Client: The target is a transcription antiterminator from Clostridioides difficile, possibly just one domain: MKKKKITSRQKKIILMIVENSKKNIPITISEIAGTLELSSRTVLRDMSGIEKWFDENDFNFVKKPGVGLILEENIENQNFIIEC

The starting nanobody is: DVQLVESGGGLVQPGGSLRLSCAASESNFSTHYWAWYRQGPGEQRELVAVIFTSGSTLYADSVKGRFTISRDNAKNMVYLLMSNLRPEDTAVYYCNRLFEDPWGQGTQVTVSS

The predicted pose of the binder on its target:
């Protein structure tokens, strides 16, 4: 299966999730939307592709109801560089 | 087409400071998220700092507390103030809209005693 390209917008969302996860701080859809000046619906629409991307790159992506989104385990070892 | 001109690099001793500038030919400059990247010898280009339209910023862990990104929407300029420079900061530095193409030539920063 060829990896589908992720959009520039999805890369921005991934960056926010990764950076907050390095601090062990979950981030909500609303916070992402606010920072990127997107609607929450747009961010939600992007999430399925983002979840696949995290899975393909061996991140443990977790959605915590009432708390937010976070990557768990070994995140400090992930000096990940997202190419443009 | 956007054109990006980075400047302000040079040779500096460890502990020194430099201010990088980025002139962007972009009519919608203020609506973009801007970033600085760097690429060391034989390495992939890495994201260093981001400034969003809201004014919020993000930094790579390796530069947090030492580097400051800023923007001037009136002049279509992005800046990177680098303080307490270390040899590992040696790289070609590039500015761009966050996760977009194309790239400018970059500006070389060399930190050496």

Where is the site?

Consultant: It is a largely helical surface, including target residues S8, K12, L15, M16, E19, T35 and L36, with loop residues such as E37 and I82 nearby. Numbering is sequential along each chain, without an antibody scheme. All structures and binding effects here are computed, not measured. The starting nanobody has no reliable placement on the target.

Client: What does the first trial, Y33→L/T53→Y in binder CDR1 and CDR2, do?

Consultant: It gives a poorer predicted binder. Neither version docks convincingly, so contacts cannot explain why. The start remains the template, our best design so far.

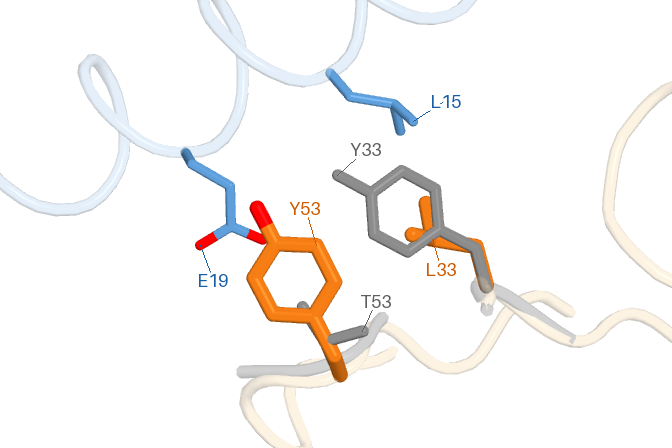
Y33→L/T53→Y near target L15 and E19, with old side chains gray, new ones orange and target residues blue. Each close-up shows one of several predicted models, with close polar atoms joined by dashes; some don't hold up in repeat predictions, and the text doesn't count them.

Client: And F99→I in CDR3?

Consultant: The calculation disfavors it. A branched aliphatic side chain replaces the ring, but the placement stays uncertain and offers no explanation.

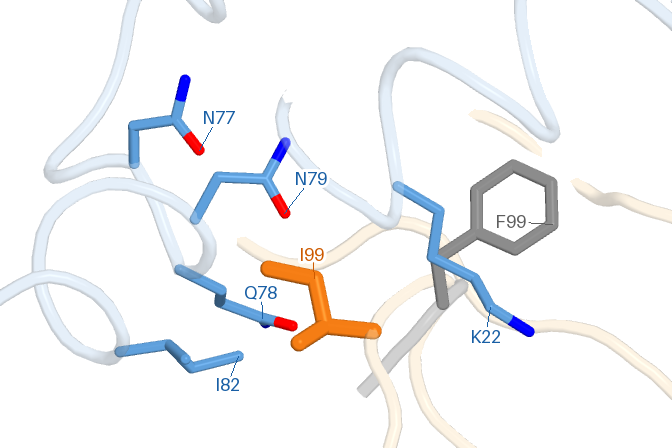
F99→I with target K22, N79 and I82, the old binder overlaid on the new pose.

Client: What about Y59→F/D101→N, in CDR2 and CDR3?

Consultant: The modelled interface improves, and this becomes the template. The pair removes a hydroxyl and a negative charge, and a definite pose emerges. Yet F59 only grazes target E19 and N101 makes no lasting contact, so the cause is unclear.

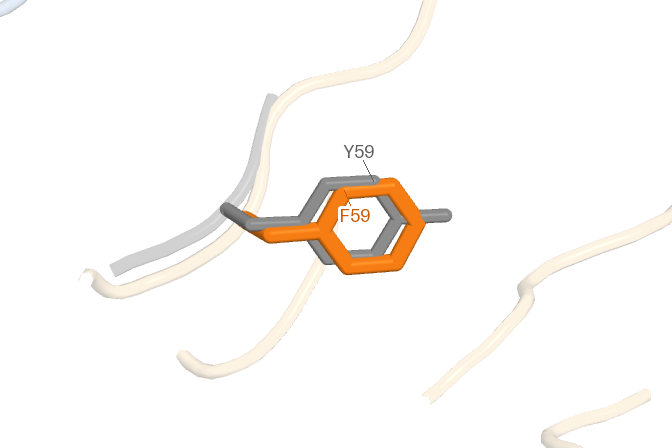
The binder around Y59→F.

Client: Next, S54→P/L98→F in the same loops?

Consultant: It comes out far behind in the prediction, with no dependable pose. In the template, S54 brushes target T35 and L98 rests against target K12 and L15. Proline may constrain CDR2, or the ring may crowd the helix.

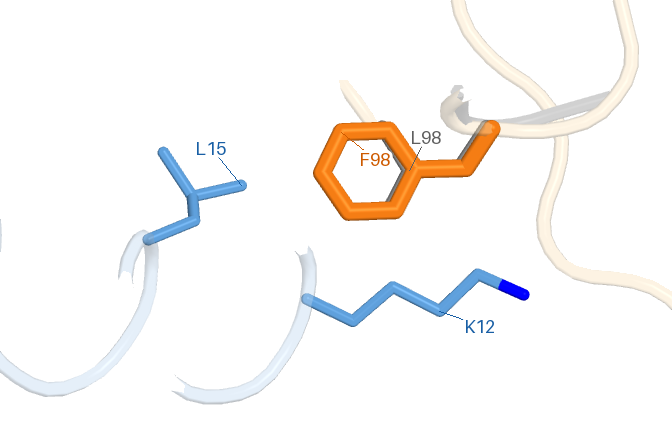
L98→F overlaid on the earlier pose beside target K12 and L15.

Client: How does V50→I/E100→D fare?

Consultant: It is expected to reduce affinity sharply, and the docking becomes uncertain. V50 in CDR2 only skims target L15, whereas E100 in CDR3 hydrogen-bonds to target S8 and forms a salt bridge with K12. Aspartate keeps the charge but may lack the reach, though the added bulk at 50 could also matter.

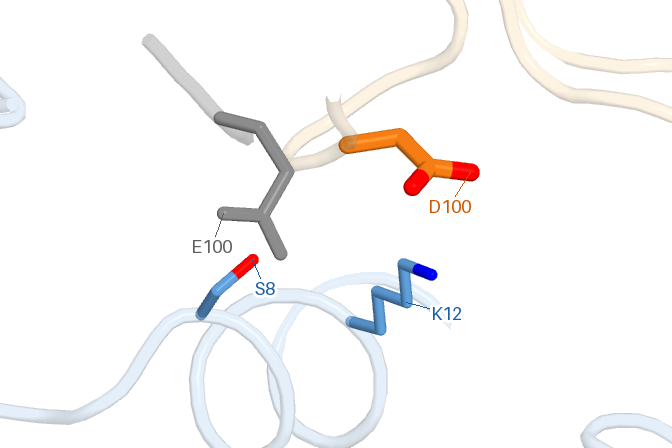
E100→D with target S8 and K12.

Client: And Y33→W/L98→Y?

Consultant: The modelled interface deteriorates badly, leaving no clear pose. Template Y33 lies against target K12 and L36 and hydrogen-bonds to the L36 backbone, while L98 meets K12 and L15. Both replacements are larger, so crowding at either is plausible.

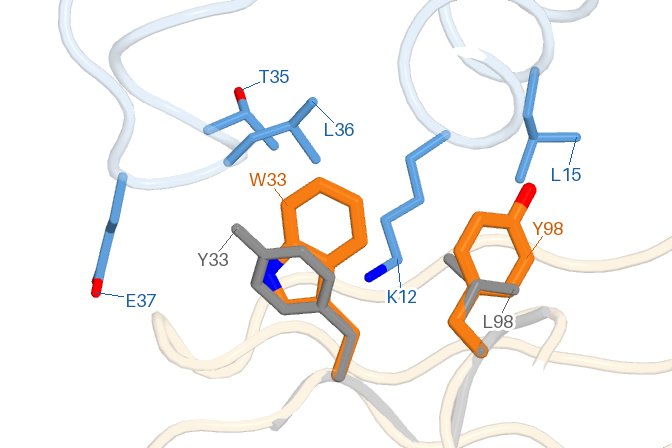
Y33→W/L98→Y overlaid on the earlier pose near target K12, L15 and L36.

Client: What happens with T53→R/N101→G?

Consultant: That is a much poorer predicted binder, without a settled placement. T53 hydrogen-bonds to target E37, while N101 has no stable partner. Arginine complements the glutamate's charge but may be too long here, and glycine could loosen CDR3.

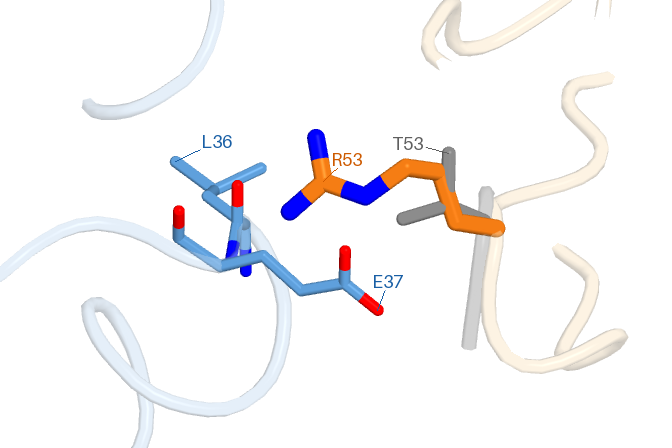
T53→R overlaid on the earlier pose beside target L36 and E37.

Client: What about Y33→F alone?

Consultant: The calculation strongly favors it, making it the new template. Removing the hydroxyl gives up the bond to the target's L36 backbone, and the pose shifts. F33 now sits against target M16, T35 and L36, and binder F52 gains L15, M16 and E19. Binder L98 loses its contact with K12, and E100 its bond to S8. Better nonpolar packing probably outweighs those losses.

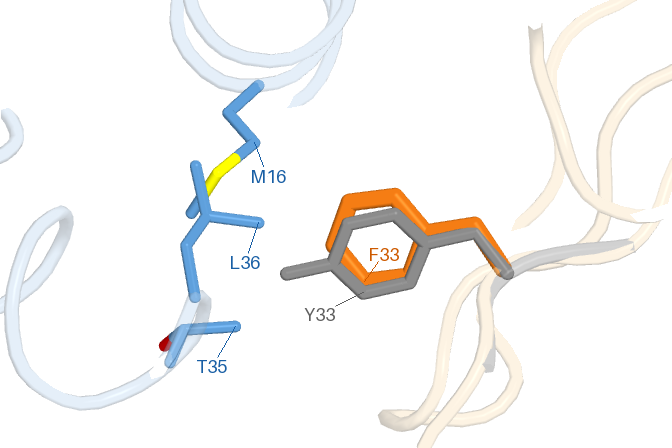
Y33→F with target M16, T35 and L36, the old binder overlaid on the new pose.

Client: Then L58→I in CDR2?

Consultant: It falls far behind in the prediction. L58 lies against target E19, K22 and F80, while isoleucine keeps E19 and trades the others for L15. Branching nearer the backbone seems to fit less well in this template.

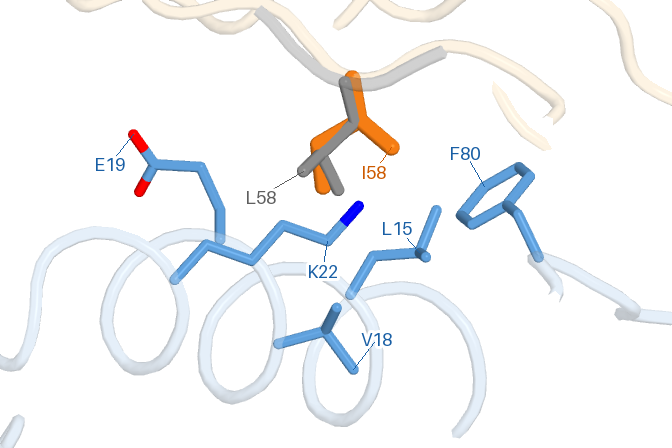
L58→I among target L15, E19, K22 and F80.

Client: And L58→Y?

Consultant: A large drop in affinity is expected, and the pose is no longer trustworthy. A bulky ring may not fit where leucine meets target E19, K22 and F80.

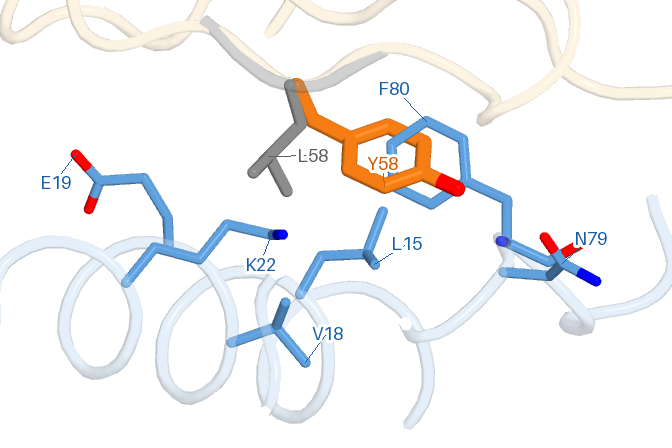
L58→Y overlaid on the earlier pose near target E19, K22 and F80.

Client: What does S56→Y/L58→I give, both in CDR2?

Consultant: A better predicted binder, which becomes the template. S56 hydrogen-bonds to target E19 and K23, whereas Y56 just brushes K23 and T35. I58 again meets L15 and E19. Elsewhere, binder L47 gains target L15, F52 trades L15 for T35, and T53 regains its bond to E37, while F33 lets go of M16 and T35. Since L58→I alone is disfavored, Y56 makes the difference in this pairing, perhaps by reseating the loop, as its own contacts explain little.

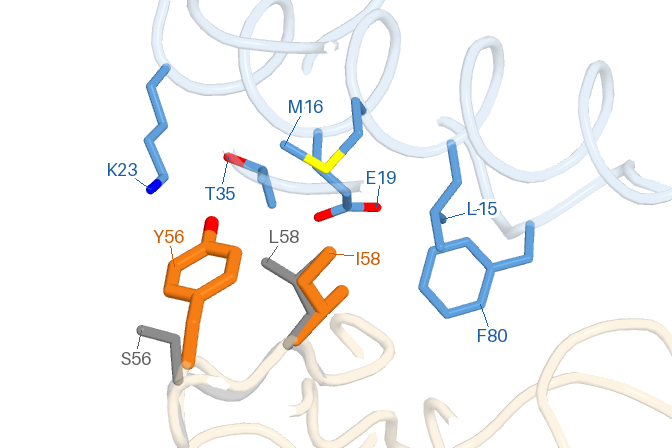
S56→Y/L58→I near target L15, E19, K23 and T35, the old binder overlaid on the new pose.

Client: How about F99→D?

Consultant: The modelled interface deteriorates severely and loses its defined pose. F99 nestles among target K11, K12, L15 and I82, and its backbone hydrogen-bonds to S8. Despite the nearby lysines, aspartate probably cannot replace a ring covering their hydrocarbon stems and the nonpolar residues alongside.

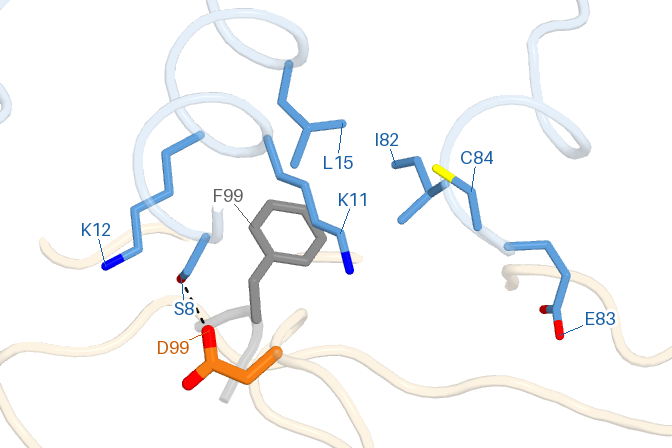
F99→D with target S8, K11, K12, L15 and I82.

Client: And T53→I?

Consultant: It is heavily disfavored by the calculation, with no firm placement. Isoleucine is branched like threonine but has no hydroxyl, which suggests that the bond to target E37 matters.

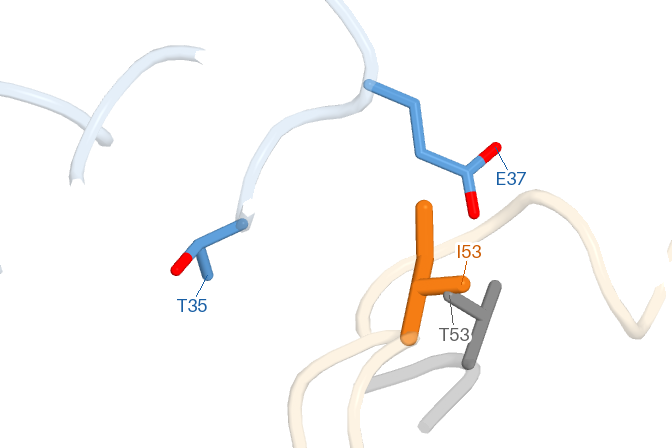
T53→I beside target T35 and E37.

Client: What of F59→Y/F99→L?

Consultant: The pair comes out well behind in the prediction, and its docking is doubtful. Position 59, barely in reach of target E19, regains its hydroxyl, while 99 loses the ring lying against K11, K12, L15 and I82. Leucine may fill that space poorly, but this trial cannot separate the swaps.

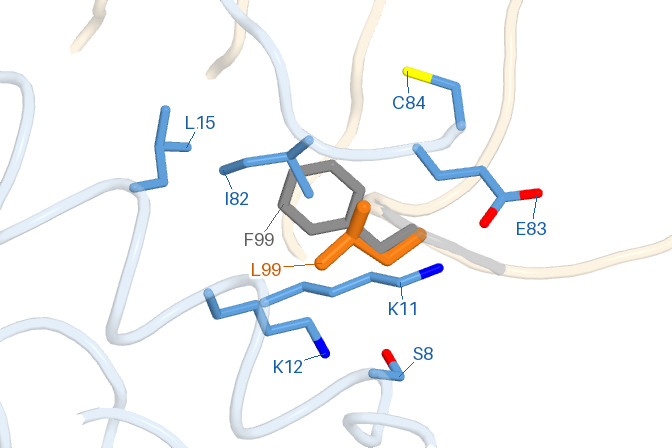
F99→L overlaid on the earlier pose near target K11, K12, L15 and I82.

Client: And T53→N/E100→M?

Consultant: It is expected to reduce affinity greatly, and no reliable pose remains. Methionine cannot reproduce E100's salt bridge to target K12 or its bond to S8, which is present again in this template. Asparagine is polar but may miss threonine's geometry toward E37. Either could be responsible.

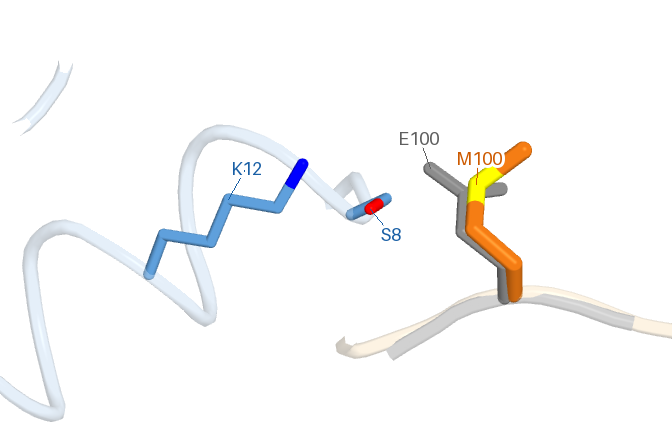
E100→M overlaid on the earlier pose with target S8 and K12.

Client: What about T31→K/F33→L in CDR1?

Consultant: It makes a far poorer predicted binder. T31 lightly touches target E37, but lysine finds no lasting partner despite its opposite charge. L33 only grazes target L36, where F33 sits snugly. Lost packing is a plausible cause, though neither swap is isolated.

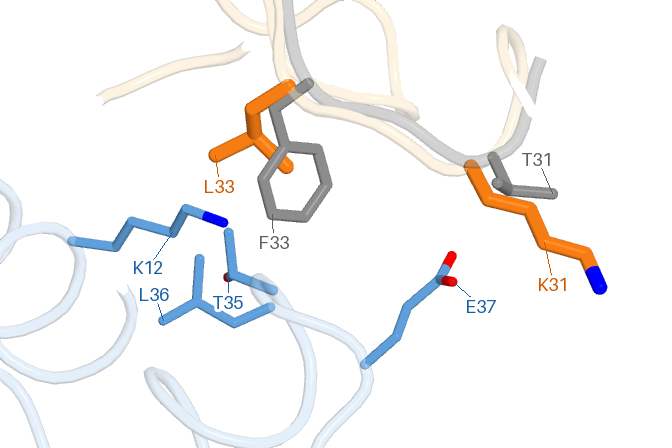
T31→K/F33→L near target T35, L36 and E37.

Client: Which design is best overall?

Consultant: The one carrying Y33→F/S56→Y/L58→I/Y59→F/D101→N. It comes out far ahead of the start in the prediction, with a confidently modelled interface: DVQLVESGGGLVQPGGSLRLSCAASESNFSTHFWAWYRQGPGEQRELVAVIFTSGYTIFADSVKGRFTISRDNAKNMVYLLMSNLRPEDTAVYYCNRLFENPWGQGTQVTVSS

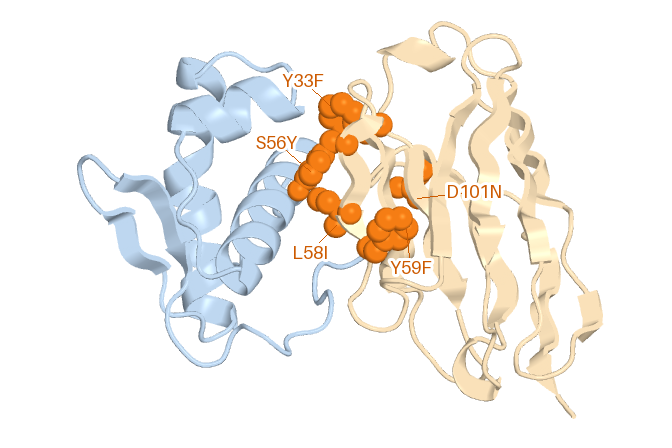
The final complex, target pale blue and binder pale orange, with side chains that differ from the start as orange spheres.

Client: So what does this target want from a binder?

Consultant: The predictions favor nonpolar packing with well-placed polar partners around it. Binder F33 and F52 cover target L36, with F52 also reaching M16 and T35. L47, I58, L98 and F99 gather on target L15, and the F99 ring extends to K11, K12 and I82. A small hydroxyl side chain at binder 53 suits target E37, and glutamate at 100 suits S8 and K12. In the framework, D61 pairs with target K22, and Y37 and R45 rest on C84, though no trial probes these.

The calculations favor phenylalanine over tyrosine at 33, and favor I58 only alongside Y56. They argue against giving up the ring at 99, placing isoleucine at 53 or putting tyrosine at 58. Rings at 98 and replacements for E100 also look unpromising, though that evidence comes only from paired swaps.